# A nanobody against a Flavobacteriaceae thioredoxin domain-containing protein

The starting design is a nanobody that sets all three CDR loops against helices and loops of a Flavobacteriaceae thioredoxin domain-containing protein.

Target: MLRKIALIFIIFLVGCSAEEPTQFSKIVLKSKVYTIDNRTVSLKELLKKYRGKKVLIDVWASWCKDCVKGLPAVKNLQNSFPNVIFLFLSVDKSKNAWKNGIQRFQIKGAHYQLPKGMKSGAFVDFIGLSWIPRYLVIDELGKITLFNATSASESAVGNALK

Starting binder: QLQLVESGGGLVQAGGSMRLSCAASGSSAYFFMGWHRQAPGKQRELVAAIAYEDTDYDDSVKGRFTISRDNTKNTVYLQMNSLKVEDTAVYYCARLNIRTQKADYWGQGTQVTVSS

The predicted pose of the binder on its target:
């Protein structure tokens, strides 16, 4: 009885809380992304690869004017934080549009594609993707330390990378 | 309103197989779904989950149970093979929250009884 009440209270607090998630759900970690050389990897494999370094995830697309306008601010962060992995996660459905966008806009960093776009998939549902560019910061242990930013110039972004 | 209706339960001998169905209606948002079970005197536990094309299983059922989905019928299935007496439980279909993996809608459940 008391244990069930405590569990209900905990579930209610989590369910009604404004707190942002600090860890990816187990099923979200199975989400697949494409590499630039046409391989498929899971989000779990990606985060394991970059364990030990902070990661800024930049969710973008080649057709996104606001994403392109934001690239100078992202470049400033790259210059300020040379040990951070800048992971560009494109929601372009077209592989050619994605790769051409990287080349055209001269985007340096780690590049991956979400081939189902911004409206479908466990990862986009988890982050509640309604706008791009979208920024997340992941710490050295894989914990989400910034869940939702829409400008690379926000002080919260630089603070999470320190 | 999302409604979840389970069917396919019943009595089965140990070593046997059974398929549960969960028909979903009233909502288009059923892409993250799970099967839970509650044995007598035990806590309800998640045994299988499906999110789009990805699946996950509790260790106690891995290799024996398969969760799948037919989007044309708005139905989620649990194929249960090599059934054991300890699989005896009420099985519940649920919609899961993608962030917490907790259920936010439940079916009424279907009894599965595995006899030795």

Numbering is sequential along each chain. CDR1 lies against target I27 and D125, CDR2 spans from target K26 and K30 to K116 and D125, and CDR3 meets target S25, F126 and their neighbours. All structures and binding effects are computed, not measured.

## Round 1: A51->S, E53->R, D56->Y

Problem: In CDR2, A51 touches target I27, E53 forms a salt bridge with target K116, and D56 bridges to target K26 and K30. Are these replacements a gain, loss or wash?

Solution: A large predicted loss, with no reliable placement. Removing two acids and adding a positive charge probably suits these lysines poorly. The starting design stays.

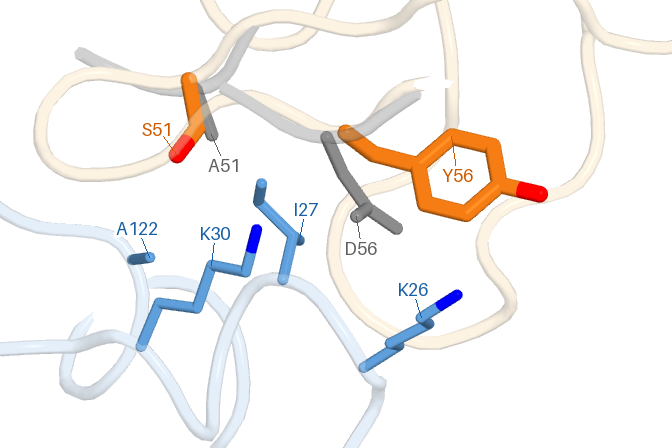
Binder D56->Y and A51->S overlaid on the earlier pose (old side chains gray, new orange), with target K26, I27, K30 and A122 in blue. The close-ups each come from a single predicted structure, whose polar contacts are dashed; the description keeps to bonds found in a majority of the models.

## Round 2: F31->W, F32->L, D56->R

Problem: CDR1's F31 and F32 touch target D125 and I27 respectively, while binder D56 pairs with target lysines. Do these replacements weaken binding?

Solution: Yes, the prediction is far worse, and no dependable pose emerges. Target K26 and K30 may repel the arginine, though CDR1 could also contribute.

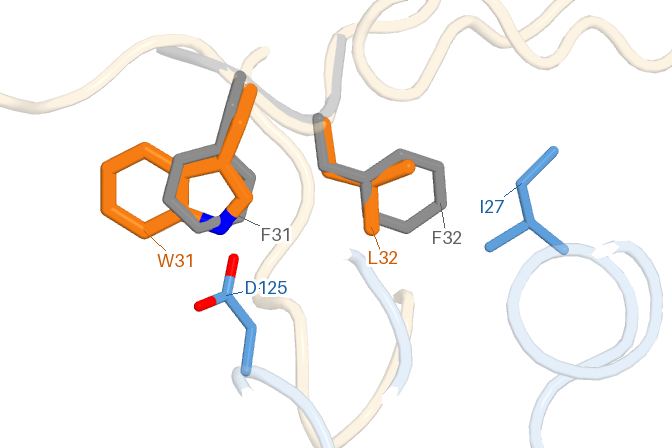
Binder F31->W and F32->L overlaid on the earlier pose, with target I27 and D125.

## Round 3: T55->V, D56->T

Problem: Binder T55 makes a backbone hydrogen bond to target K30, beside binder D56's salt bridges. Would these replacements hurt how the binder sticks?

Solution: Yes, they are predicted to hurt badly, leaving the pose uncertain. Valine retains the backbone groups, so the lost charge is the likelier cause.

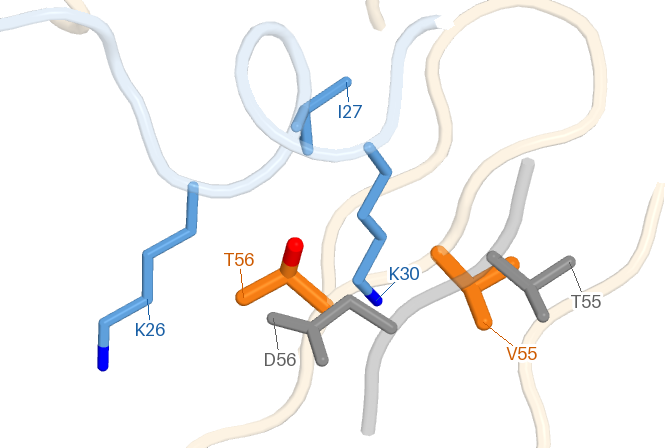
Binder D56->T and T55->V with target K26, I27 and K30.

## Round 4: A51->L, I98->L

Problem: Binder A51 touches target I27. CDR3's I98 nestles against target V28, A122 and F126, its backbone bonding to target S25. Do two leucines make a weaker binder?

Solution: Yes, predicted binding is weaker. Binder L51 adds target A122, while binder L98 trades it for target D125. Binder D54 and D56 stop resting against target K30, and binder R99 loses its backbone bond to target S25. Different branching at 98 may shift the fit, but neither replacement is isolated.

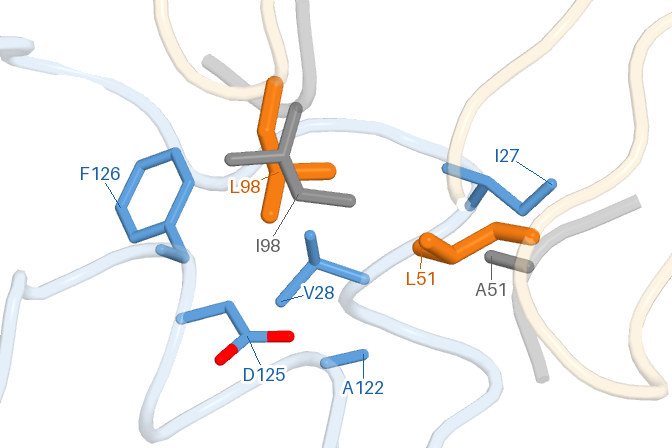
Binder I98->L and A51->L with target I27, V28, A122, D125 and F126.

## Round 5: D54->L, Q101->D

Problem: CDR2's D54 lies against target K30, and CDR3's Q101 against target S25. How do these replacements affect affinity?

Solution: Predicted affinity increases, making this the best design so far. Both contacts persist and binder L54 adds target I27, although binder R99 loses its backbone bond to target S25. Covering the nonpolar isoleucine plausibly helps, as might the new aspartate.

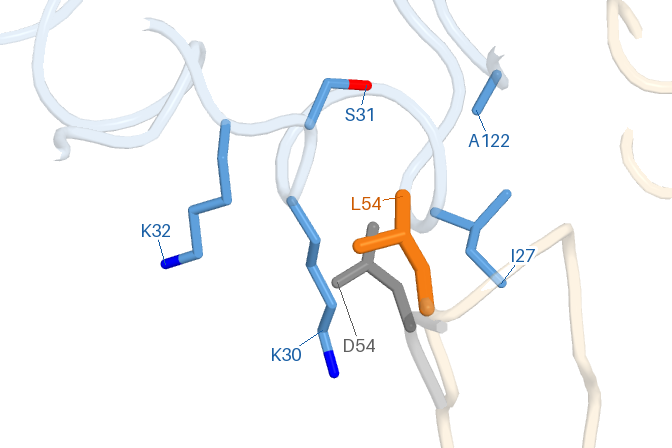
Binder D54->L with target I27, K30 and S31.

## Round 6: Y30->F, F32->D, R99->K

Problem: In CDR1, Y30 grazes target D125 and F32 touches target I27. CDR3's R99 lies against target P21, F126 and F147, bonding to that F126's backbone. What happens to complex formation?

Solution: It is predicted to be strongly disfavoured. Binder K99 keeps arginine's contacts, but binder F30 has no stable partner. Binder D32 sits near target D125, suggesting repulsion between the acids.

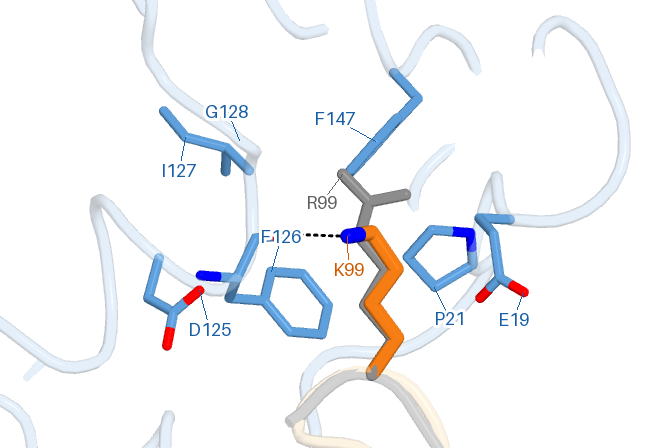
Binder R99->K with target P21, F126 and F147.

## Round 7: A51->W, E53->D, R99->M

Problem: Binder A51 touches target I27, binder E53 pairs with target K116, and binder R99 bonds to target F126's backbone. Gain, loss or wash?

Solution: A large predicted loss, without a trustworthy pose. Tryptophan may be too bulky, and methionine's side chain cannot donate arginine's hydrogen bond.

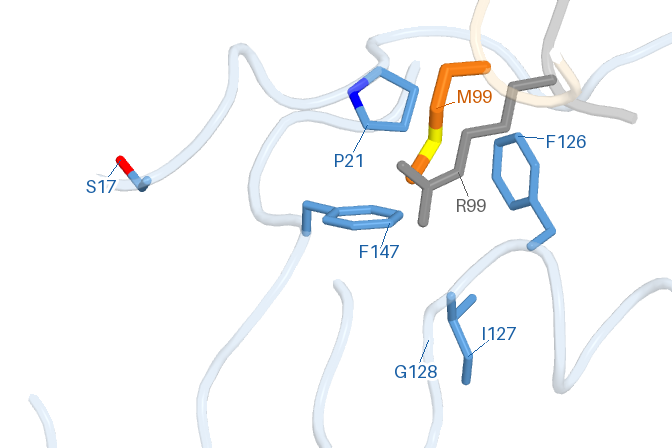
Binder R99->M with target P21, F126 and F147.

## Round 8: Y30->R, T55->I, A103->P

Problem: Binder Y30 brushes target D125, binder T55's backbone bonds to target K30, and CDR3's A103 has no lasting contact. Do these replacements weaken binding?

Solution: No, they strengthen predicted binding, and all three carry forward. Binder R30 only skims target K119 and D125, binder I55 skims target I27 and K30, and binder P103 remains unengaged. The benefit may be indirect: binder L54 now reaches target S31, while binder D101 meets target K26 and bonds to target I27's backbone.

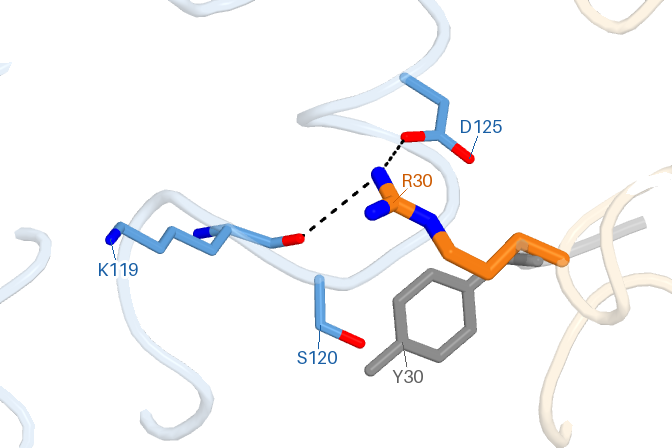
Binder Y30->R with target K119, S120 and D125.

## Round 9: F32->I, L54->W, R99->W

Problem: Binder F32 touches target I27, binder L54 covers target I27, K30 and S31, and binder R99 meets target P21, F126 and F147. Would these replacements hurt?

Solution: Yes, they are expected to hurt greatly. Most contacts survive and binder W99 adds target E19 and E20, but binder W54 misses target S31 and binder D56 no longer leans on target K30. Bulk may disturb the fit, though these contacts hardly explain so large a drop.

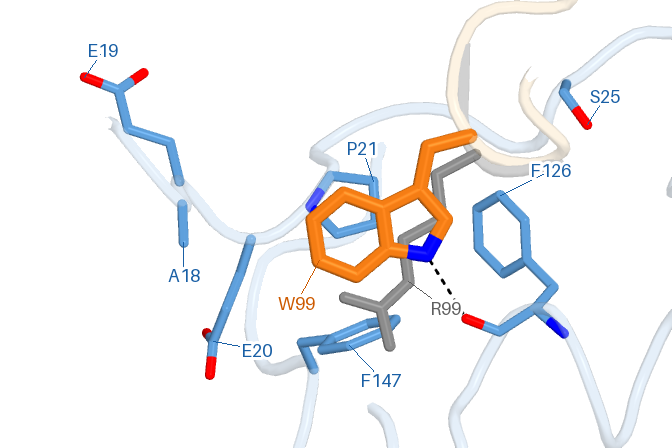
Binder R99->W with target E19, E20, P21, F126 and F147.

## Round 10: Y52->K, D56->Q, I98->K

Problem: CDR2's Y52 touches target G121 and A122 and hydrogen-bonds to target D125. Binder D56 holds its salt bridges, and binder I98 sits among target V28, A122, D125 and F126. Is the variant a weaker binder?

Solution: Yes, far weaker in prediction, with no credible placement. Lost polar bonds and a charge in a largely nonpolar patch could each contribute.

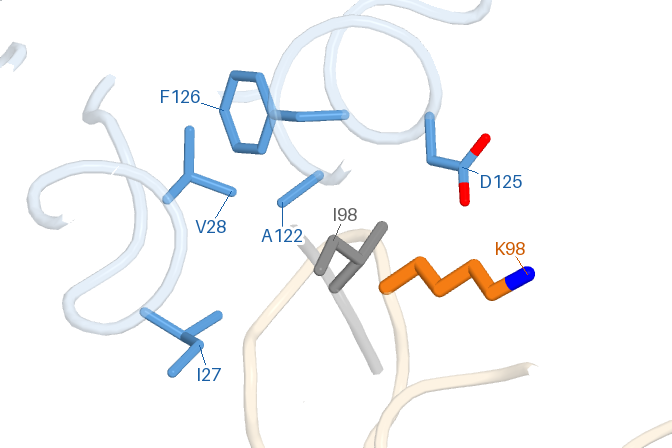
Binder I98->K overlaid on the earlier pose, with target V28, A122, D125 and F126.

## Round 11: F32->D, D101->Y

Problem: Binder F32 touches target I27. Binder D101 meets target S25 and K26 and bonds to the backbone of target K26 and I27. How does affinity respond?

Solution: Computed affinity decreases sharply. Binder D32 disengages, and binder Y101 touches target S25 and I27 without those bonds. Binder I98 loses target S25, V28 and F126, suggesting that CDR3 is dislodged.

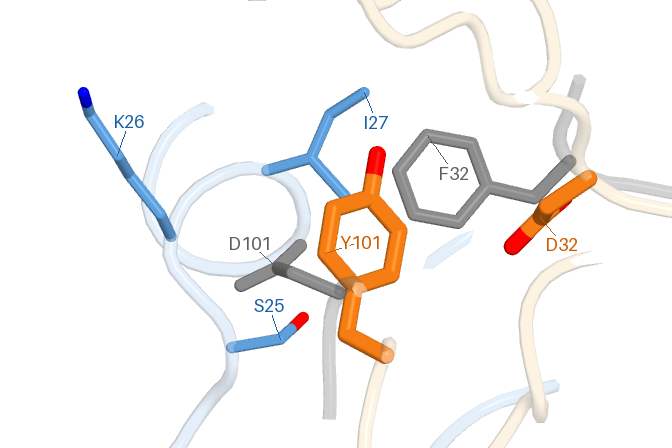
Binder D101->Y and F32->D with target S25, K26 and I27.

## Round 12: Y52->F, L54->F, I98->M

Problem: Binder Y52 bonds to target D125, binder L54 covers target I27, and binder I98 fits against target V28 and F126. What happens to complex formation?

Solution: It is predicted to be heavily disfavoured, and the pose is unresolved. Tyrosine's hydroxyl or the branched side chains' shapes may matter more than hydrophobicity alone.

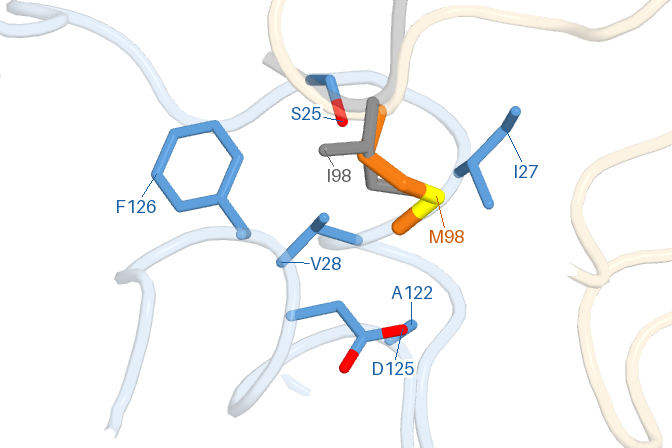
Binder I98->M with target V28, A122, D125 and F126.

## Round 13: F32->W, I55->W, D56->Y

Problem: Binder F32 touches target I27, binder I55 grazes target I27 and K30, and binder D56 pairs with target K26 and K30. Gain, loss or wash?

Solution: A large predicted loss. Binder W32 adds target V28, A122 and a hydrogen bond to target D125, while binder W55 stays peripheral. Binder Y56 touches both lysines without salt bridges, a sacrifice that probably outweighs the additions.

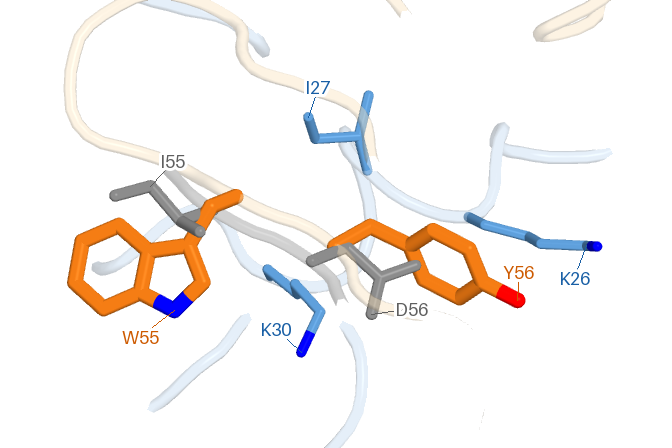
Binder D56->Y and I55->W with target K26, I27 and K30.

## Round 14: F32->Y, A51->L, E53->D

Problem: Binder F32 rests on target I27, which binder A51 now only brushes. Binder E53 pairs with target K116. Do these replacements weaken binding?

Solution: No, modelled binding strengthens, giving the best design so far. Binder Y32 keeps target I27, binder L51 covers target I27 and A122, and binder Y52 gains a bond to target G121's backbone. Binder D53 gives up the salt bridge, but snugger packing seemingly compensates.

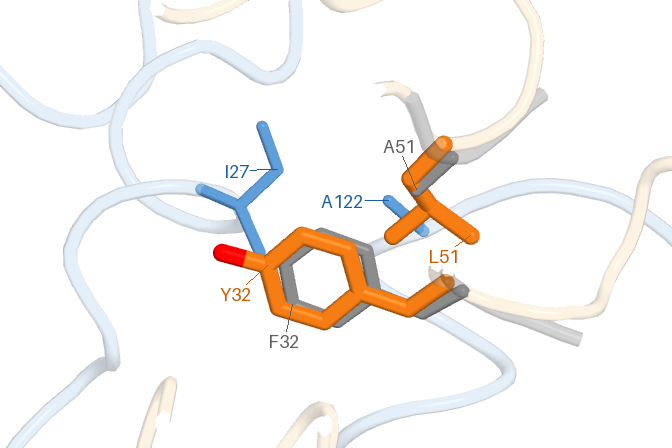
Binder A51->L and F32->Y with target I27 and A122.

## Round 15: R30->H, Y32->V

Problem: Binder R30 now forms a salt bridge with target D125, and binder Y32 touches target I27. Would these replacements hurt?

Solution: Yes, they are predicted to hurt. Binder V32 keeps its contact, but binder H30 merely grazes target K119 and D125, and binder Y52 loses its bond to target G121. A mostly neutral histidine and a smaller residue at 32 may both loosen the fit.

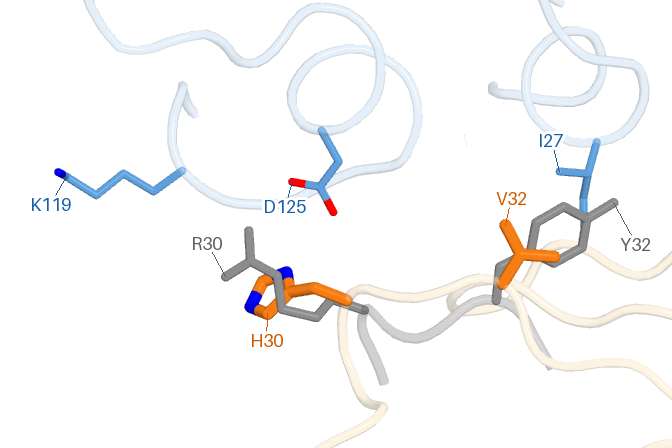
Binder R30->H and Y32->V with target I27, K119 and D125.

## What this target wants

The best design overall comes from round 14 and retains the replacements of rounds 5 and 8. Its interface is confidently modelled, and its predicted binding is far better than at the start.

Final binder: QLQLVESGGGLVQAGGSMRLSCAASGSSARFYMGWHRQAPGKQRELVAAILYDLIDYDDSVKGRFTISRDNTKNTVYLQMNSLKVEDTAVYYCARLNIRTDKPDYWGQGTQVTVSS

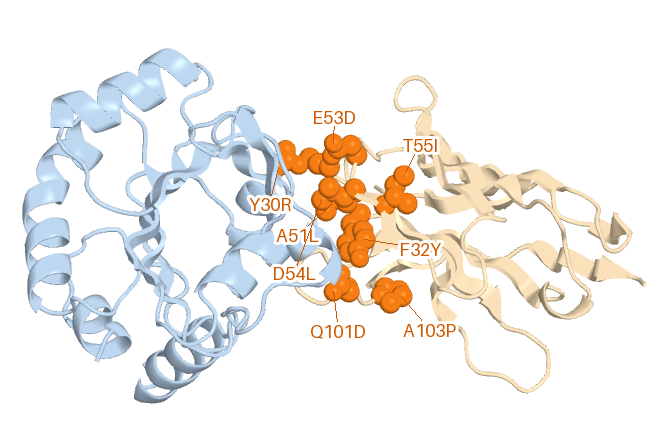
The final complex, target pale blue and binder pale orange, with side chains that differ from the start as orange spheres.

The predictions favour nonpolar packing bordered by matched polar groups. Binder Y32, L51 and L54 surround target I27, while binder I98 fits against target V28, A122 and F126. Binder D56 supplies an acid for target K26 and K30, and binder R30 and Y52 offer a positive charge and a hydroxyl to target D125. Binder R99 and D101 hydrogen-bond to the target backbone.

Replacements always come in groups here, so individual roles remain inferences. On the binder, the predictions argue against removing the acid at 56, placing one at 32, replacing Y52 or I98, or putting bulky aromatics at 51, 54, 99 or 101.